A glutamate, set in an acidic loop of the bacterial protein TdcF, was the landmark of the site this nanobody (VHH) was modelled against. Around it lay further loops, one carrying a run of methionines and another, near the N-terminus, rich in proline and glycine. Everything here, structures and outcomes alike, came from computer prediction, and nobody measured binding.

The target sequence: MSIKRYGTPTKPGALPFSKAAGADGWLFVSGQVPRDADGEIVTGNITVQARVTLENLKKVLESAGYSLEDVVRVNVFLDDPRDFAGFNKVYAQFFTAEHAPARVCVQAMMMSDLRVEVDCVAYKKD

The starting binder: QVQLQESGGGLVQAGGSLRLSCTYSGQIASIIYLGWFRQAPGKERETVATIMRKFGYAQYADAVKGRFTISRDNAKDTVYLEMNSLKPEDTAVYYCASIRIGSDYVLVYNWGQGTQVTVSS

Predicted starting complex, target first:
């Protein structure tokens, strides 16, 4: 059994985490935020930020050979609970009722000025 | 990117005080920390103080604890360094910086141009 890591930075100044890590068909994806390709937080309302965040989550899954349908658990962190309905509208475009994962959604103060952070756990048989 | 501009440097007698200011602009939402750094002639740049932009929690180098105070005013997008009980060894160019997490999970610094502080004995 071995742990496989995805997107592990090795340069000086690197933070001590990978984009994802997994073993035995399980994949654990680090929290995704509404960050663009240059690493900057995309400004906007919950509709804009949720879409960027969930697209980032999808990209990490795909880089590891997983898809959204393989996701079994999602953790959602919202800066403002009033964004719950707006977030769910965007979320439903990524996770259908047929393949809906288990989920938690809570308020949290995140480290950057942003509205949403999402992580997930996925499973895929060999 | 973030642009930063320092002001408030100058010549001061030992035991005196100065207040440095730094205004920043650009993609501010990405900033995790703001900080003051300094570089004396022939030495490497060193951290003086940092502050979390969102939360306001500060950290200080041992050499300046109790004498310097970092603060920020998010309404004015400005970070300050209040320097008291200045010593000749505090003489340096002082730089303001912002620190964010890059897309490769490496810390990314954006630097101001620096302001000279000279402490005469």

Numbering runs sequentially along each chain and follows no antibody scheme. The landmark was the target's E40, approached by the binder's Q27 and S30 in CDR1 and R100 in CDR3. CDR2 faced the target's methionines, M109 to M111, and the acids D79 and D113, while the later part of CDR3 lay along the target's P9 to K19. Each mutant was made from the best design so far, the incumbent, and compared with it. A change was kept only if it came out ahead.

We began in CDR3, with I to F at position 101. Once this change was made, binding was expected to decrease relative to the incumbent. Both side chains rested against the target's L15, but in the mutant the binder's S103 lost its hydrogen bond to the target's A37 backbone, and the binder's V106 and L107 lost their contacts with the target's G13. The larger ring may have displaced the loop around it.

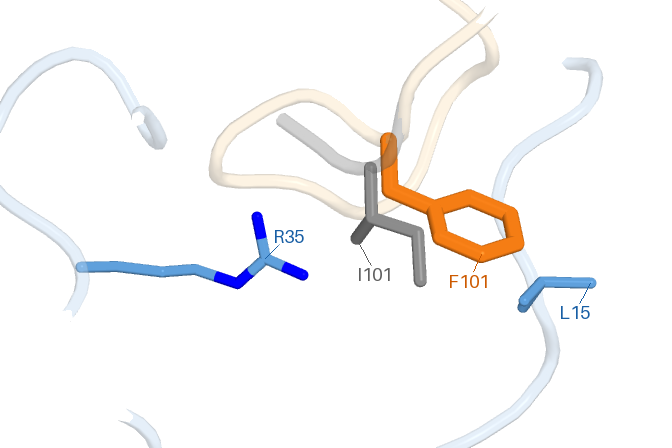
I to F at position 101 beside the target's L15 and R35, with the old side chain gray, the new one orange and target residues blue. In every panel, a dashed line is a polar contact in that particular model; the text follows the consensus of the predictions, so the two can differ.

Next came A to Y at position 29, in CDR1. My read of the prediction was a large loss in affinity. The alanine had nestled against the target's I41 and shared a backbone hydrogen bond with its D113. The mutant could not be placed reliably, perhaps because so close an approach left no room for a ring.

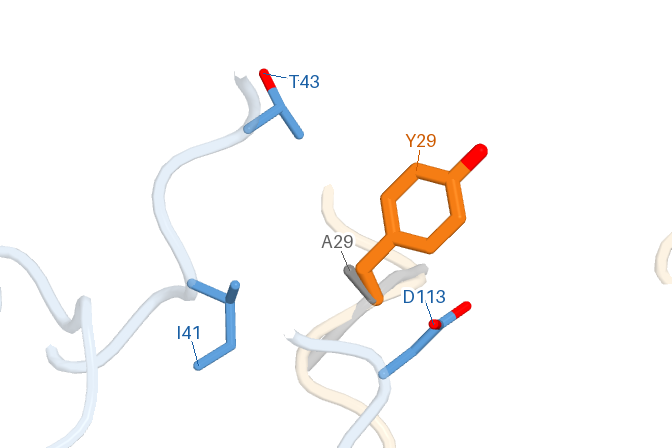
A to Y at position 29, with the target's I41, T43 and D113.

In CDR2, F to Y at position 55 pushed predicted binding sharply downward. The phenylalanine had lain across the target's M109, M110 and M111, and with tyrosine no dependable complex emerged. Methionines make good partners for an aromatic ring, and the added hydroxyl may have been too polar or too bulky among them.

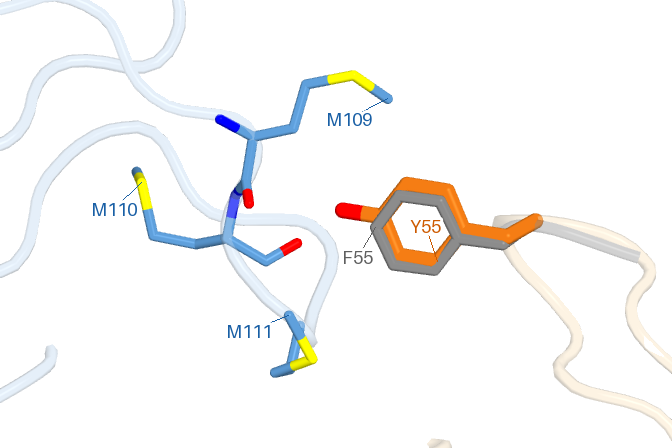
F to Y at position 55, overlaid on the earlier pose, with the target's M109, M110 and M111.

The change I to V at position 99, in CDR3, left a mutant that fell far short of the incumbent in the prediction. Its placement was uncertain, although the isoleucine had made no steady contact with the target. The contacts did not explain this, though a role in supporting the loop was possible.

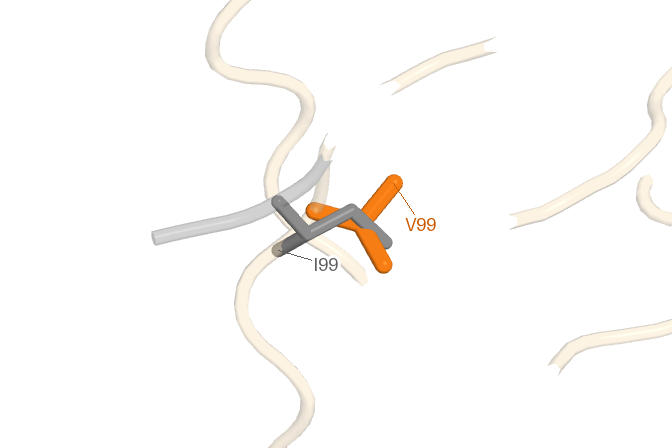
I to V at position 99, overlaid on the earlier pose, with no target residue near enough to draw.

With S to Y at position 30, in CDR1, the binder's modelled hold loosened greatly. The serine had sat against the target's E40, hydrogen bonding to it and to the backbone of I41. The mutant had no trustworthy binding geometry. Tyrosine kept a hydroxyl, but presumably carried it too far out to serve the same partners.

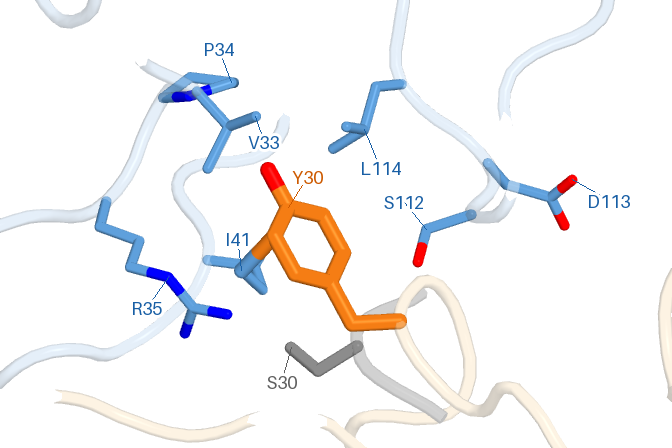
S to Y at position 30, with target residues including R35, I41, S112 and D113.

After R to V at position 100, in CDR3, binding was expected to stay about level. The arginine had formed a salt bridge with the target's E40 and hydrogen bonds to the backbone of D38 and G39. Valine made no lasting contact, and the binder's K54 also lost its salt bridge to the target's D79. Exposed charge pairs can be worth little once the cost of shedding water is paid, which may have applied here. The incumbent kept its arginine.

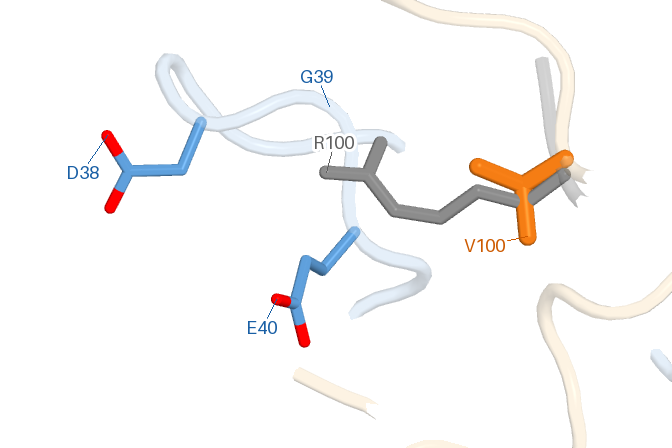
R to V at position 100, with the target's D38, G39 and E40.

For Y to T at position 105, in CDR3, the prediction read as a steep drop in affinity. The tyrosine had packed against the target's P9, F17 and K19, while its backbone hydrogen bonded to that of L15. The model could not settle the mutant on the target. Threonine was probably too short to span that surface.

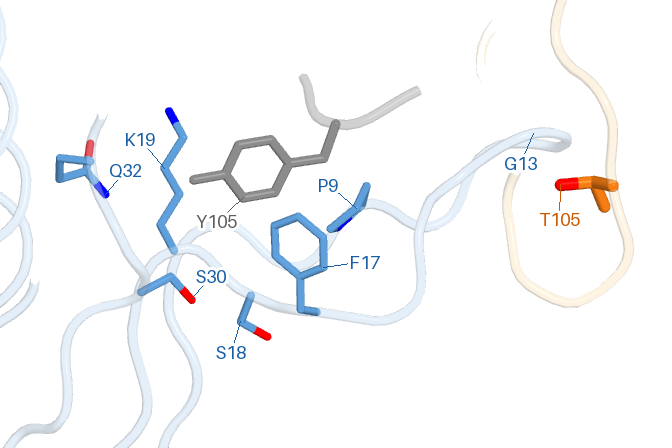
Y to T at position 105, overlaid on the earlier pose, with target residues including P9, F17, K19 and Q32.

Back in CDR1, Q to R at position 27 moved computed binding upward. The glutamine had only leaned on the target's E40. Arginine kept that contact and added a salt bridge to D36 and a hydrogen bond to the backbone of I41. A long, positive side chain seemed to suit this acidic loop, even though the binder's S30 stopped packing against E40, and its R100 and S103 lost hydrogen bonds to the target's D38 and A37, respectively. This mutant became the incumbent.

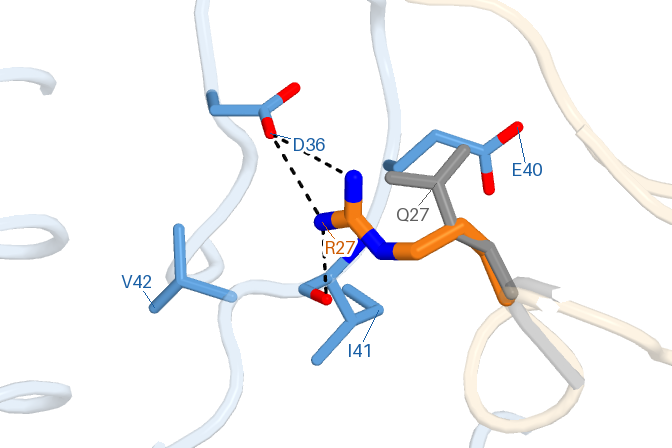
Q to R at position 27, with the target's D36, E40, I41 and V42.

On that background, S to V at position 30 was predicted to bind far less well than the incumbent. The serine had still been hydrogen bonding to the target's E40 and I41, which a valine side chain cannot do, and the mutant's position was left unresolved. Together with the tyrosine result, this suggested a need for a side chain both small and polar.

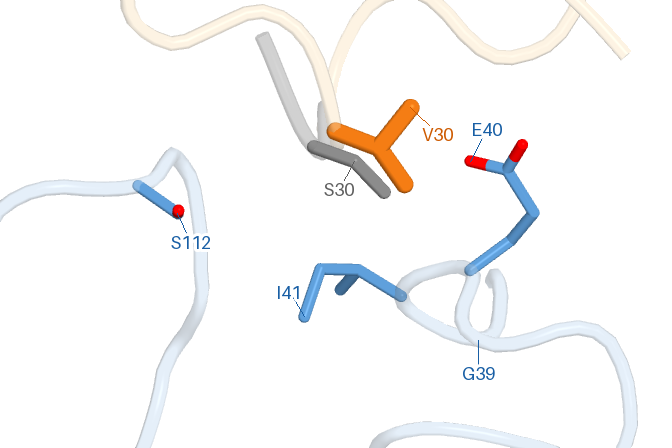
S to V at position 30, overlaid on the earlier pose, with the target's G39, E40, I41 and S112.

With F to N at position 55, the predicted grip slackened considerably. The ring had covered the target's M109 and M111, whereas asparagine reached only M109. The binder's I32, M52 and K54 picked up contacts with these methionines, but K54 lost its hydrogen bond to the target's M110 backbone, and the binder's L107 left the target's L15. As with tyrosine, a polar group seemed a poor match for this greasy patch.

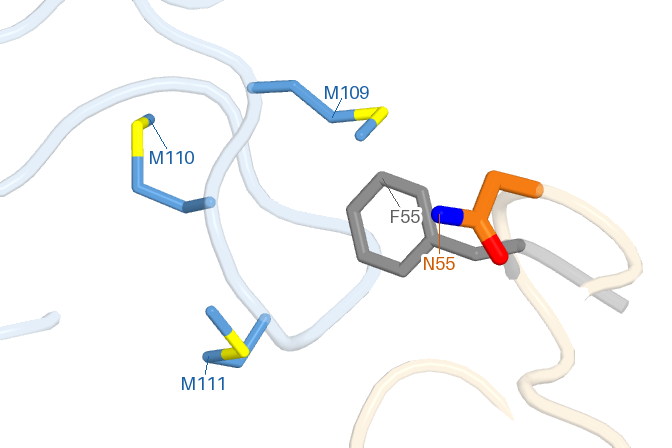
F to N at position 55, with the target's M109, M110 and M111.

When V to P at position 106 was introduced into CDR3, binding was expected to fall. The valine had packed against the target's K11, G13 and A14, while proline merely grazed A14 and L15. The binder's D104 also switched its salt bridge from the target's K11 to K19. Proline's rigid ring may have bent the loop away from its former partners.

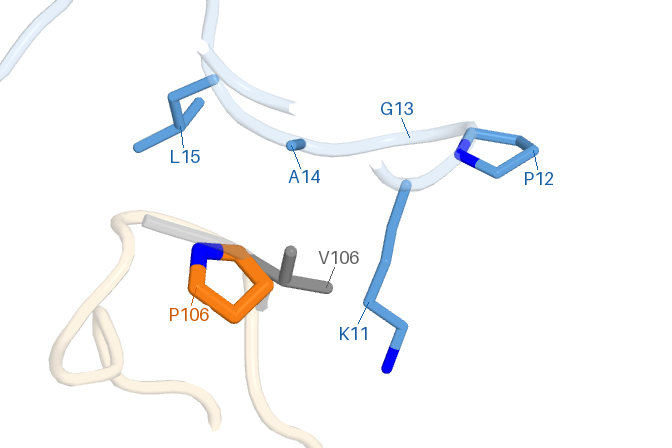
V to P at position 106, with the target's K11 through L15.

I read A to P at position 29 as a heavy loss in predicted affinity. No convincing arrangement replaced the alanine's packing on the target's I41 and its backbone bond to D113. Proline lacks an amide hydrogen and restricts the chain, so it may have spoiled, by another route, the same close fit that tyrosine seemed to disturb.

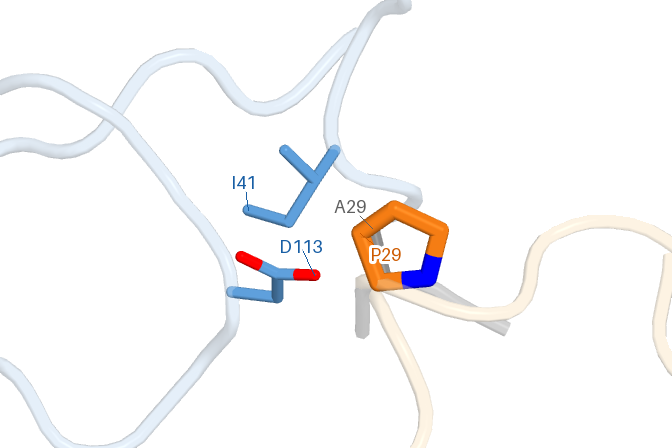
A to P at position 29, overlaid on the earlier pose, with the target's I41 and D113.

The change Y to R at position 105 drove modelled binding a long way down. In this incumbent the tyrosine lay against the target's P9, F17, S18 and K19, and the mutant could not be positioned with any certainty. Arginine offered length but no aromatic ring, and its charge may have been unwelcome near K19.

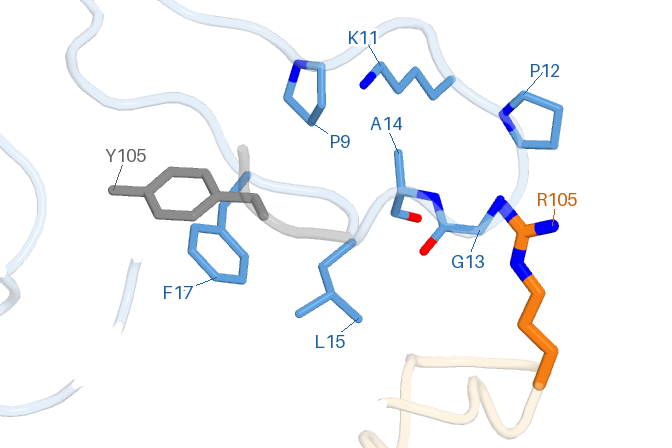
Y to R at position 105, overlaid on the earlier pose, with target residues including P9, K11, L15 and F17.

At the same site, Y to S at position 105 trailed the incumbent by a wide predicted margin. Again there was no reliable complex in which to look for the tyrosine's contacts. Neither a small hydroxyl-bearing residue nor a long charged one had stood in for it, which pointed to the ring as the feature that mattered.

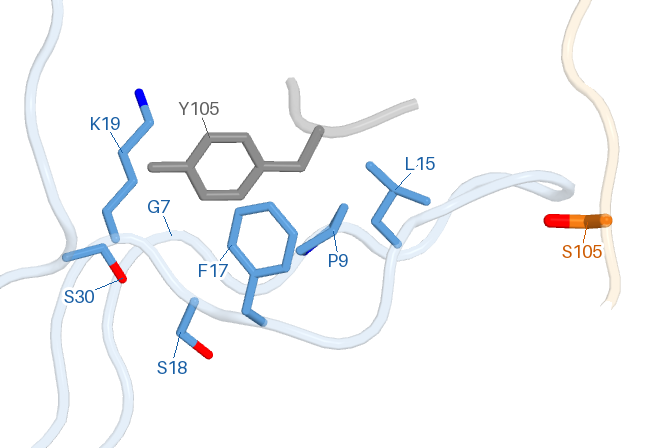
Y to S at position 105, overlaid on the earlier pose, with target residues including P9, F17, S18 and K19.

With L to A at position 107, in CDR3, the computed hold weakened. The leucine had rested on the target's L15, whereas alanine only brushed G13. Shortening the side chain likely gave up a useful hydrophobic pairing.

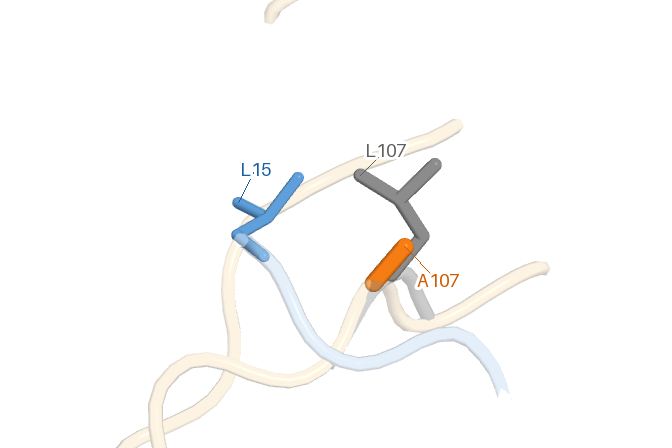
L to A at position 107, with the target's L15.

Following S to A at position 103, also in CDR3, binding was expected to decline. The serine had only skimmed the target's K19, R35 and G39, and alanine was similarly peripheral, though also near A37 and D38. The binder's Y105 lost its packing on the target's S18. Such faint contacts offered no clear explanation.

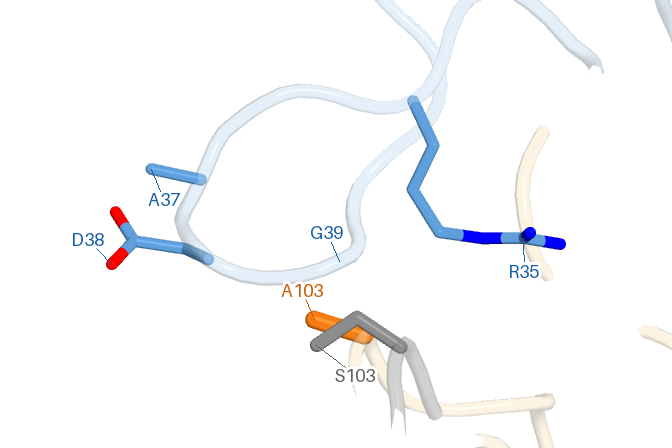
S to A at position 103, with the target's R35, A37, D38 and G39.

My reading of V to N at position 106 was a gain in predicted affinity. Where valine had packed against the target's K11, G13 and A14, asparagine packed against P9 and K11 and hydrogen bonded to the backbone of T10 and K11. Its amide apparently satisfied exposed backbone groups, as neither valine nor proline could.

The rest of CDR3 adjusted too. The binder's I101 gained the target's F17, and its S103 gained hydrogen bonds to the target's K19 and G39. The salt bridge from the binder's D104 to the target's K11 disappeared, as did the backbone bond from the binder's Y105 to the target's L15. This mutant took over as incumbent, retaining R27.

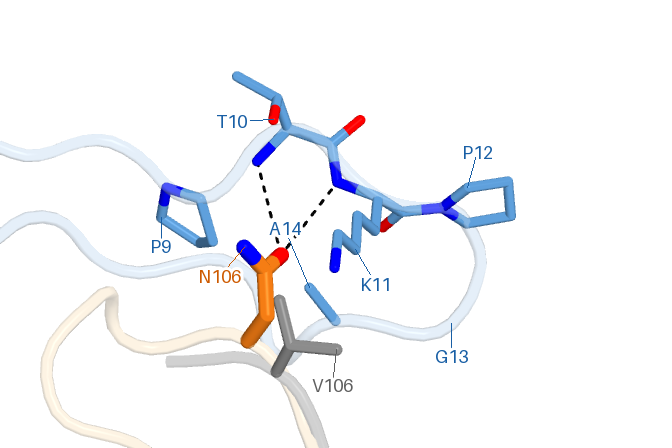
V to N at position 106, with the target's P9 through A14.

From there, I to K at position 101 sent predicted binding steeply downward. The isoleucine had been resting on the target's F17, and the mutant found no well-defined seat. A charge was probably ill suited to that nonpolar contact. Since phenylalanine had also lost ground, shape seemed to matter along with hydrophobicity.

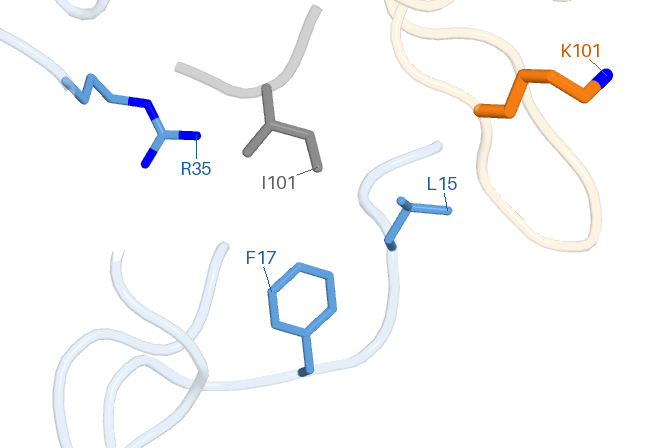
I to K at position 101, overlaid on the earlier pose, with the target's L15, F17 and R35.

The best design overall therefore carried Q to R at position 27 and V to N at position 106. It was predicted to bind far better than the starting nanobody, with a confidently modelled interface.

The final binder: QVQLQESGGGLVQAGGSLRLSCTYSGRIASIIYLGWFRQAPGKERETVATIMRKFGYAQYADAVKGRFTISRDNAKDTVYLEMNSLKPEDTAVYYCASIRIGSDYNLVYNWGQGTQVTVSS

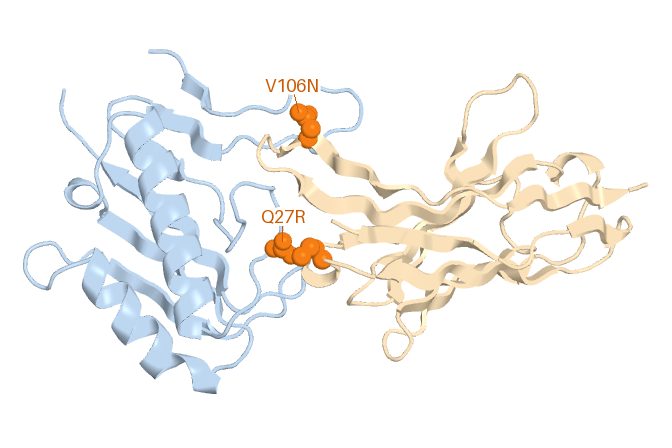
The final complex, with the target pale blue, the binder pale orange and the side chains that differ from the start as orange spheres.

What did this target want from a binder? At its acidic loop, the predictions favored arginine at binder position 27, reaching the target's D36, with a small hydrogen-bonding serine at 30 and a compact alanine at 29 close to the target's I41. On its methionines they favored a plain aromatic ring, the binder's F55. Along its N-terminal stretch they favored the binder's Y105 against the target's P9 and F17, an amide at binder position 106 for the exposed backbone, and branched aliphatic side chains at 101 and 107.

The binder's I99 and S103 were best left alone, for less evident reasons, whereas its R100 could be replaced at little predicted cost. Its R53 and K54 paired with the target's D113 and D79 but were never varied. The predictions argued against bulk at binder positions 29 and 30, valine at 30, proline at 29 or 106, polar groups at 55, a ring or a positive charge at 101, shortening 107, and giving up the ring at 105.